Nanobody variants against glycine cleavage system H protein

The target is glycine cleavage system H protein: MTSVRYTKDHEYVRVEGDVAVVGISDYAQQQLGDVVFVELPEIGKVVTKGGEAAVVESVKAASEVYAPLSGEVVEVNSELEGAPGLVNEAPEGKGWFMKLKLSNPAELDELLNEHAYKDFLDTLA

The starting nanobody, numbered sequentially like the target, is: QVQLVESGGGSVQAGGSLRLSCAASGVTSSIYLQGWFRQAPGKQREFVAAIKISNGRTYYADSVKGRFTITRDNAKNTMYLQMDSLKPEDTAVYYCNASGRDSSGRIQRYWGQGTQVTVSS

Structure prediction before any mutation:
């Protein structure tokens, strides 16, 4: 079982081999409501931790999805083009956004583990 | 800045049709998504339809699929909503919407003033 890490901007990371799978957390999709559009990065785009990586649009709002880690986009979830509601249905599963080949794996240590993320969410209520 | 102006609203009998128009002006080259939302009295604003500017892909709320069609005329910077088989529950103020990036690269949402659609039984 791979552990999931989170940012305070509600992006998640799941490391699978030499790539990181990136999306938005269950909390984030709940706050956004029904997702109607996702703008995914181009394959080959180089992102830096905290930089703009994708856009998610919902009935309620439009939000940036920031890169949780520095790396190169090696895959995007093209199913979101035709089925953006997957972000709501399975945010941490089939609703993933992109895969990054990490340029600085040490950045993982800066992210929240699941317990710390739950504690962080409790401070927002 | 982007300005959006809706037109084409009105009153029709159930089963009828209307075509809404939304003319965009200003810095329209920054827009990546246009769409329609609606709000009935006492209800929250809800999504109706959207069109992605770069490739023309469309998305519809389940309640309007098969009855409504969103299109865009790039030459006129105008978006349309063809509404067929109208029902009383389609009665609402319809708002044209666009999403784009301002000069700082930040996402901005733009809204029209709304146009009333009334469907009588």
């Amino acid at each position: 079982m791979t552990s999931v890490r989170y940012t305070k901007d509600h992006e998640y990371v799941r490391v699978e081999g030499d790539v990181a799978v990136v999306g938005i957390s269950d909390y984030a999709q709940q706050q956004l409501g029904d997702v109607v559009f996702v703008e995914l990065p181009e394959i080959g785009k180089v992102v830096t931790k905290g930089g703009e990586a994708a856009v998610v649009e919902s009935v309620k709002a439009a939000s940036e999805v920031y890169a949780p880690l520095s790396g190169e986009v090696v895959e995007v979830n093209s199913e979101l083009e035709g089925a953006p509601g997957l972000v709501n249905e399975a945010p941490e599963g089939k609703g993933w956004f992109m895969k990054l080949k990490l340029s600085n794996p040490a950045e993982l240590d800066e992210l929240l583990n699941e317990h710390a993320y739950k504690d962080f969410l409790d401070t927002l209520a | 800045q982007v300005q959006l102006v809706e037109s084409g609203g009105g009153s029709v009998q159930a089963g009828g049709s209307l075509r809404l128009s939304c003319a965009a002006s200003g810095v329209t080259s920054s827009i990546y998504l246009q769409g329609w939302f609606r709000q009935a009295p006492g209800k929250q604003r809800e999504f109706v339809a959207a069109i992605k500017i770069s490739n023309g892909r469309t998305y519809y709320a389940d309640s309007v699929k098969g009855r409504f069609t969103i299109t865009r005329d790039n030459a006129k910077n105008t978006m349309y909503l063809q509404m067929d088989s109208l029902k009383p529950e389609d009665t609402a103020v319809y708002y044209c919407n666009a999403s784009g990036r301002d000069s700082s690269g930040r996402i901005q949402r733009y809204w029209g003033q709304g146009t009333q659609v009334t469907v009588s039984s």

All structures and binding effects here are computational predictions, not measurements.

The predicted outcome of tryptophan in place of Leu33, with tyrosine in place of Ser99, is a large loss of binding. In the binder's starting pose, Leu33 of CDR1 rests against the target's Phe37 and Glu57, and Ser99 of CDR3 hydrogen-bonds to that same glutamate. The variant has no reliable pose, perhaps because two bulky rings crowd this spot.

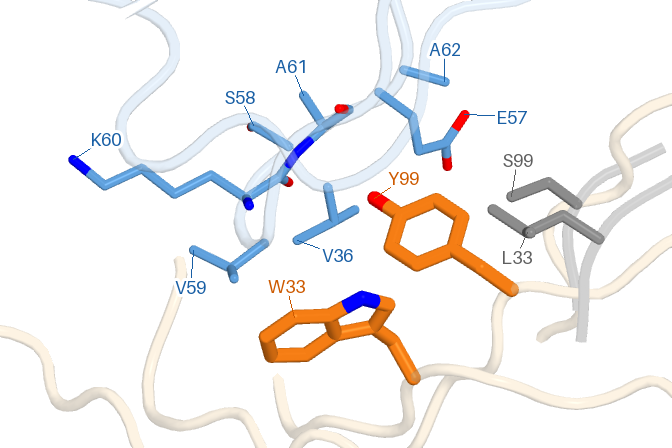
Trp33 and Tyr99 near the target's Val36, Glu57 and Val59, with old side chains gray, new ones orange and target residues blue. The close-ups each come from a single predicted structure, whose polar contacts are dashed; the text counts only contacts that most of the models share.

If the binder is given tryptophan in place of Leu33 and arginine in place of Ser99, it will likely bind much worse. Arginine could in principle pair with the target's Glu57, but again no convincing complex forms. The shared tryptophan is a suspect, though both variants also enlarge the small serine.

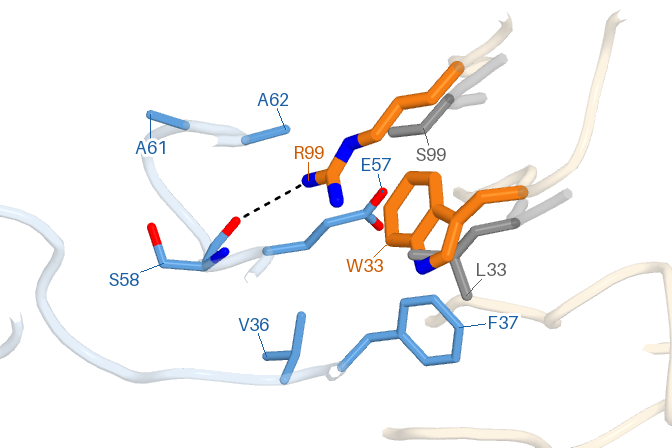
Trp33 and Arg99 near the target's Phe37 and Glu57.

Isoleucine in place of Leu33 shifts predicted binding unfavorably. It still touches the target's Phe37 but no longer Glu57. Elsewhere, the binder's Arg57 loses its salt bridge to Glu81, and Arg109 its hydrogen bond to the target's Val59 backbone. Branching close to the backbone may suit this position poorly.

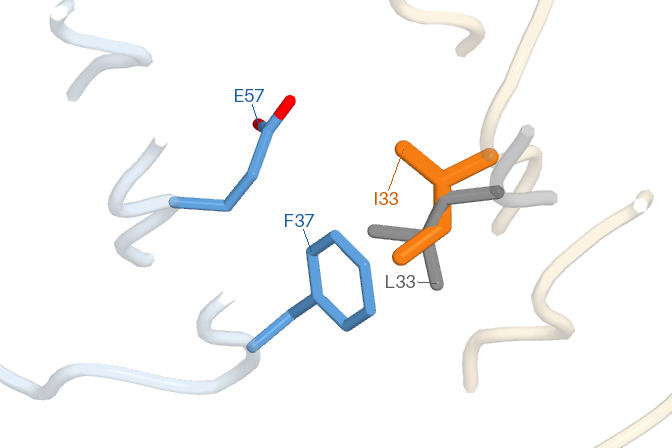
Isoleucine at position 33 beside the target's Phe37 and Glu57.

For isoleucine in place of Arg57 and valine in place of Tyr59, both in CDR2, the prediction is better binding. Arg57's salt bridge to the target's Glu81 gives way to a glancing contact, and the binder's Arg101 loses its bridge to Glu52. However, where Tyr59 only grazed the target's Val36, valine settles against Pro84. This nonpolar contact may outweigh the lost charge pairs, though the two mutations cannot be credited separately. The variant becomes the parent sequence.

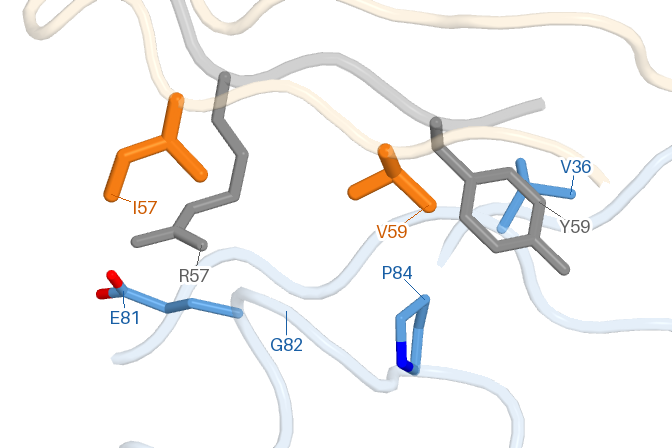
Ile57 and Val59 of the binder with the target's Val36, Glu81, Gly82 and Pro84.

The computed outcome of valine in place of Ile107, in CDR3, is a loss of binding. Valine keeps isoleucine's contacts with the target's Val55 and Glu64, adding Ala62 and a backbone hydrogen bond to Glu64. The binder's Arg101 also regains Glu52, and Arg109 bonds to the backbone of Ala61. These added contacts do not explain the decline.

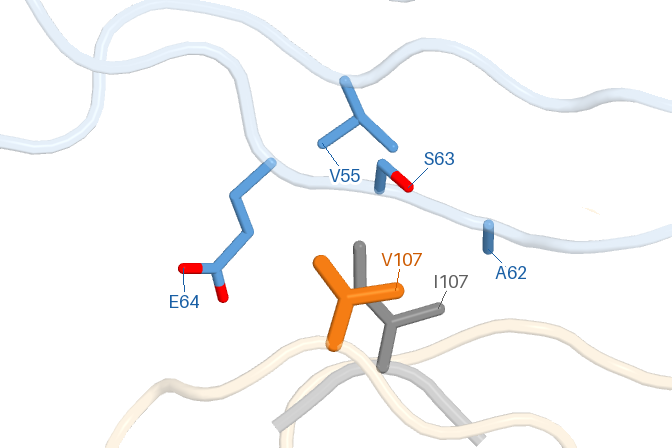
Valine at position 107 among the target's Val55, Ala62, Ser63 and Glu64.

Given asparagine in place of Ser99 and phenylalanine in place of Arg109, the binder will likely bind far worse. No dependable pose emerges. In the parent sequence, CDR3's Arg109 forms a salt bridge with the target's Glu57, hydrogen-bonds to the backbone of its Ser58 and Val59, and lies against Ala61 and Ala62. Phenylalanine can supply neither the charge nor the hydrogen bonds, making it the likelier culprit.

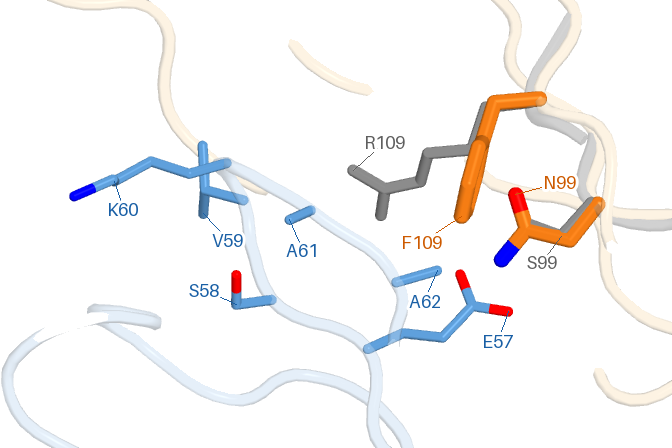
Asn99 and Phe109, laid onto the parent's pose, near the target's Glu57 through Ala62.

Lysine in place of Arg109 moves predicted binding in the unfavorable direction. The salt bridge to the target's Glu57 and the contact with Ala62 survive, but the backbone hydrogen bonds and the Ala61 contact go. Charge alone seems insufficient: arginine's broad guanidinium group can engage a carboxylate and backbone carbonyls at once.

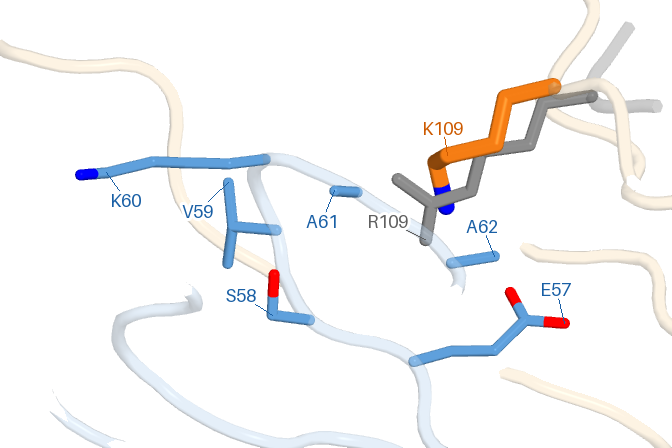
Lysine at position 109 beside the target's Glu57 through Ala62.

With isoleucine in place of Leu33 and asparagine in place of Arg101, the forecast is much weaker binding. The complex becomes too uncertain to read. Isoleucine was already unfavorable in the starting sequence, and removing the salt bridge from CDR3's Arg101 to the target's Glu64 plausibly adds to the cost.

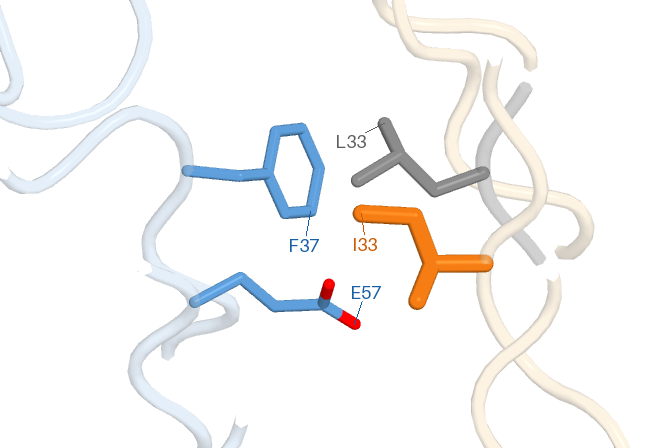
Isoleucine at position 33 near the target's Phe37 and Glu57.

The expected outcome of leucine in place of Arg101, with valine in place of Ile107, is a loss of binding. Leucine gives up the salt bridge to the target's Glu64 and finds no lasting partner, while valine again adds Ala62 and a backbone hydrogen bond to Glu64. Since valine alone was also unfavorable, leucine's share is unclear.

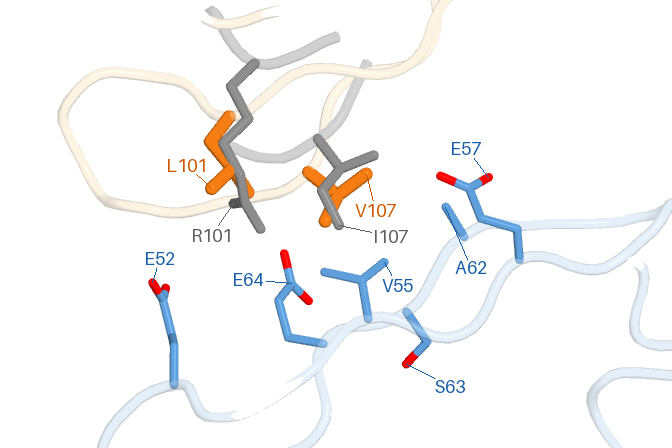
Leu101 and Val107 near the target's Glu52, Val55, Ala62 and Glu64.

If the binder receives proline in place of Ile107 and isoleucine in place of Arg109, it will probably bind far worse. No credible pose remains. Isoleucine cannot reproduce arginine's polar network around the target's Glu57, and proline may distort the loop that normally lies on its Val55 and Glu64.

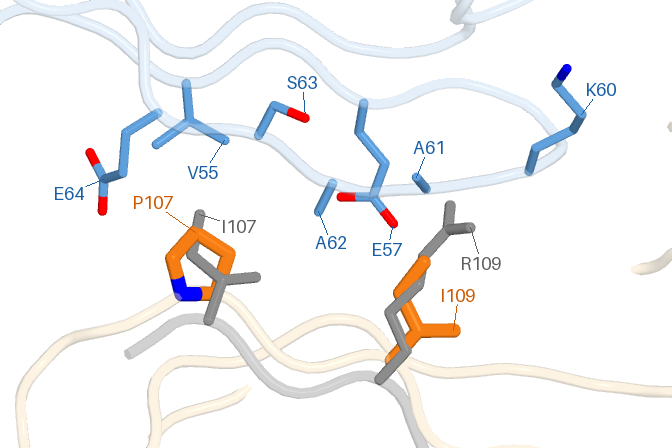
Pro107 and Ile109 near the target's Val55, Glu57, Ala62 and Glu64.

Arginine in place of Tyr32, together with aspartate in place of Ile57, shifts predicted binding sharply downward. The variant has no trustworthy pose. In the parent sequence, CDR1's Tyr32 lies against the target's Phe37 and hydrogen-bonds to Glu57. That ring is gone, and the aspartate puts a negative charge near the target's Glu81, where repulsion is plausible.

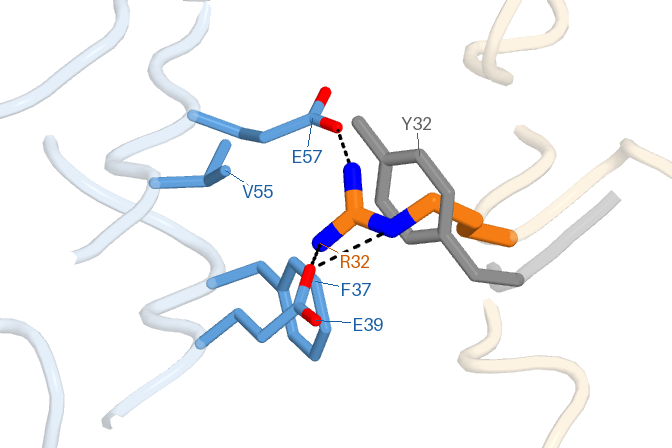
Arginine at position 32 near the target's Phe37, Glu39, Val55 and Glu57.

For phenylalanine in place of both Tyr32 and Lys52, the prediction is much worse binding. The first mutation removes the hydroxyl that bonds to the target's Glu57. The second removes a CDR2 positive charge from beside the target's Phe37, near the acidic Glu39. Either could matter, and without a reliable pose they cannot be told apart.

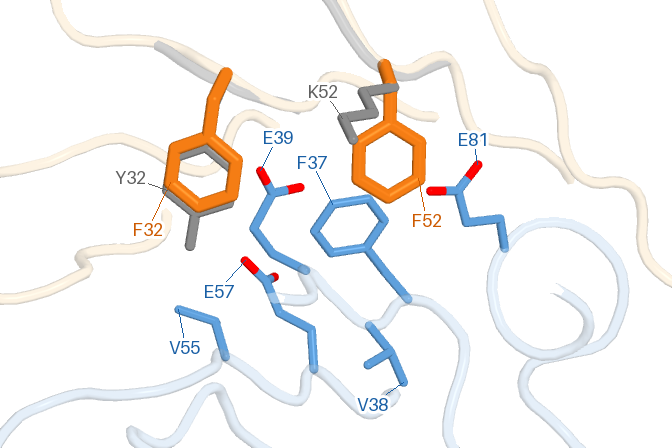
Phe32 and Phe52, laid onto the parent's pose, near the target's Phe37, Glu39, Glu57 and Glu81.

The modelled outcome of tyrosine in place of Val59, with alanine in place of Ile107, is a large loss of binding. No well-defined complex results. Restoring tyrosine removes the valine that sat on the target's Pro84, while alanine offers little surface to Val55 and Glu64. The starting sequence held a pose with Tyr59, so suspicion leans toward alanine.

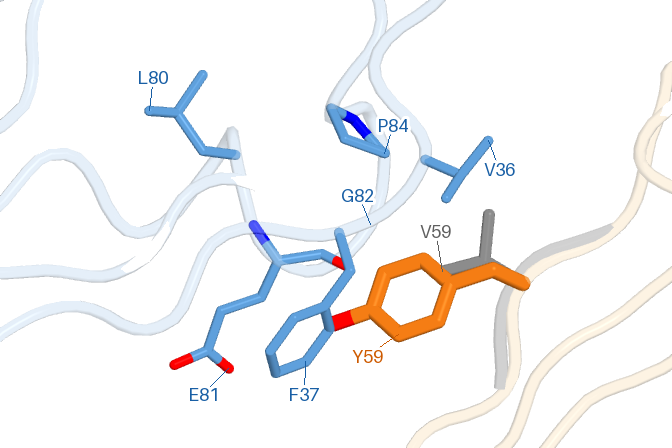
Tyrosine at position 59, laid onto the parent's pose, near the target's Val36, Glu81 and Pro84.

Given only proline in place of Ile107, the binder will likely bind much worse. Proline still touches the target's Val55 and Glu64 and adds Ala62, and the binder's Lys52 gains a salt bridge to Glu81, so the contacts do not account for the drop. As with valine, isoleucine's fuller side chain may be missed, and proline also constrains the backbone.

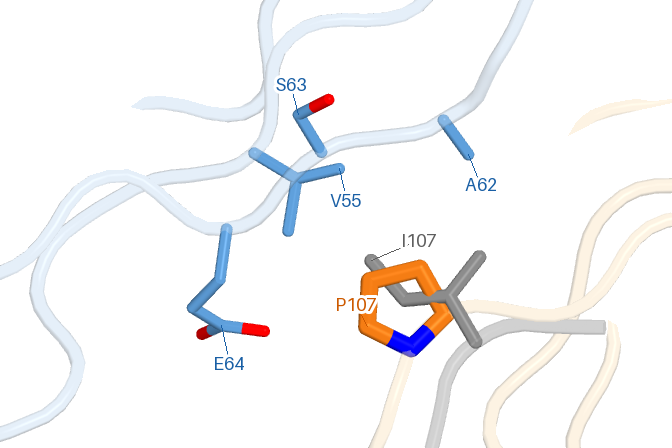
Proline at position 107 among the target's Val55, Ala62, Ser63 and Glu64.

Arginine in place of Lys52, with tyrosine in place of Ser104, shifts predicted binding favorably. In the parent sequence, lysine simply rests on the target's Phe37. Arginine keeps that contact, reaches Glu81, hydrogen-bonds to the Val38 backbone and forms a salt bridge with Glu39. Position 104 in CDR3 makes no lasting contact either way, so arginine is the probable contributor, although it is not tested alone. Both mutations pass into the parent sequence.

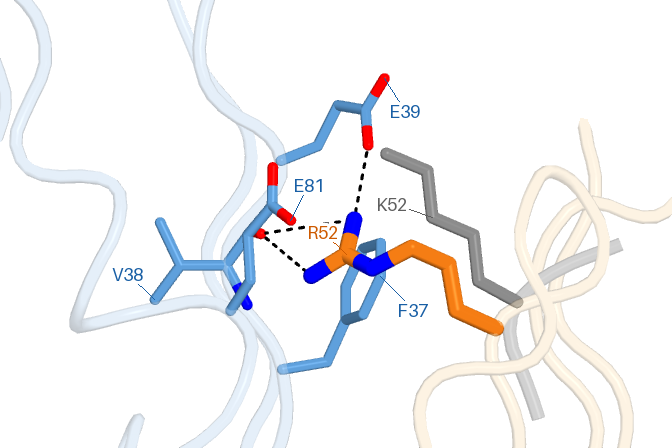
Arginine at position 52 with the target's Phe37, Val38, Glu39 and Glu81.

For lysine in place of Leu33, the prediction is much better binding. Lysine preserves the contact with the target's Phe37 and adds a salt bridge to Glu57. Its slender, unbranched chain apparently suits a site with an aromatic ring beside a carboxylate. Nearby, the binder's Tyr32 gains contact with Glu39, Arg52 bonds to the Glu81 backbone, and Asn55 also hydrogen-bonds to Glu81. This becomes the parent sequence.

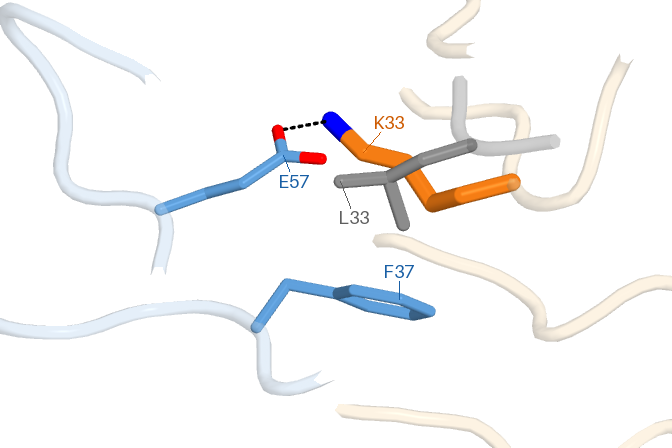
Lysine at position 33 beside the target's Phe37 and Glu57.

The predicted outcome of lysine in place of Tyr32, with asparagine in place of Ser99, is no real change in binding. Lysine only brushes the target's Phe37 and Glu39, giving up tyrosine's contacts with Val55 and Glu57, while asparagine retains serine's hydrogen bond to Glu57. The binder's Arg52 loses its bridge to Glu39, but Arg109 now lies against Glu57 and bonds to the Lys60 backbone, perhaps compensating. The parent sequence is kept.

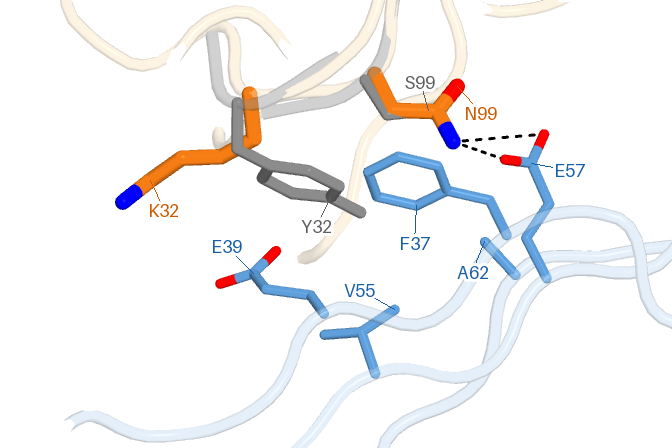
Lys32 and Asn99 near the target's Phe37, Glu39, Val55 and Glu57.

If the binder is given glutamine in place of Asn55 and threonine in place of Ser99, it will likely bind far worse. The longer glutamine in CDR2 loses the hydrogen bond to the target's Glu81. Threonine still bonds to the target's Glu57 and now presses against it, while the binder's Tyr32 loses its own bond there. The extra methyl group may disturb that cluster, but either mutation could be responsible.

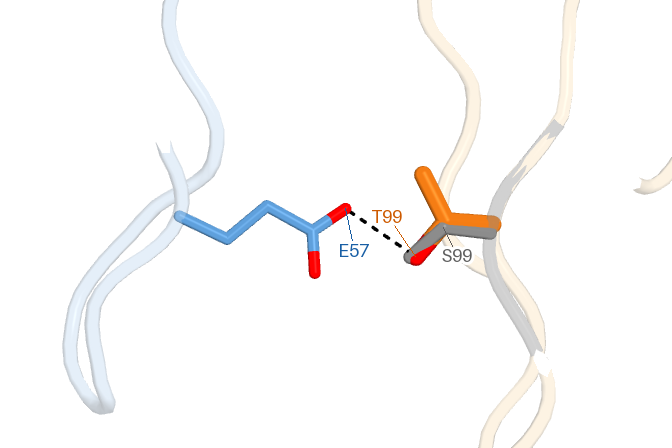
Threonine at position 99 beside the target's Glu57.

The best design carries Lys33, Arg52, Ile57, Val59 and Tyr104. It has a confidently modelled interface and is predicted to bind much better than the start: QVQLVESGGGSVQAGGSLRLSCAASGVTSSIYKQGWFRQAPGKQREFVAAIRISNGITVYADSVKGRFTITRDNAKNTMYLQMDSLKPEDTAVYYCNASGRDSYGRIQRYWGQGTQVTVSS

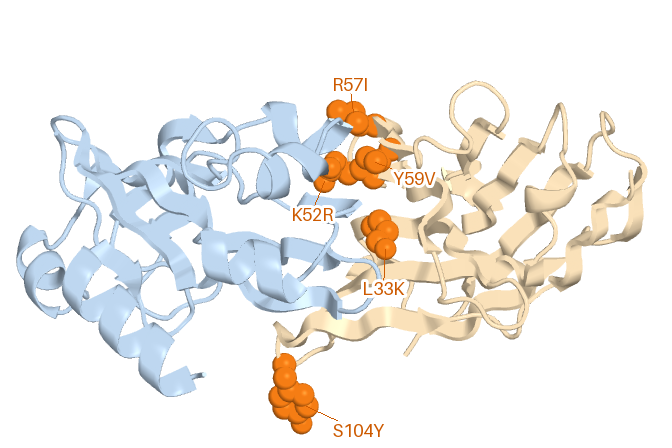
The final complex, with the target pale blue, the binder pale orange and the mutated side chains as orange spheres.

The predictions favor a binder that surrounds the target's Glu57 with positive charges and hydrogen-bond donors: Lys33, Arg109, Tyr32 and Ser99. Lysine at 33 is the clearest single gain, while arginine beats lysine at 109, apparently by also engaging the target's backbone. The binder's Arg52 and Asn55 serve the target's Glu39 and Glu81, and Arg101 pairs with its Glu52 and Glu64. Lysine at 32 with asparagine at 99 is tolerated, without benefit.

Nonpolar contacts complete the site. The binder's Tyr32, Lys33 and Arg52 cover the target's Phe37, Ile107 lies on its Val55, and the binder's Val59 meets Gly82 and Pro84. The framework's Phe37 and Phe47 rest on the target's Val59 and Val36, respectively, and go untested. The predictions argue against isoleucine at 33 and against shortening Ile107 or replacing it with proline. Less certainly, since they appear only in pairs of mutations, they disfavor bulky residues at 33 and 99, uncharged replacements for the interface arginines at 52, 101 and 109, and an acidic side chain facing the target's Glu81.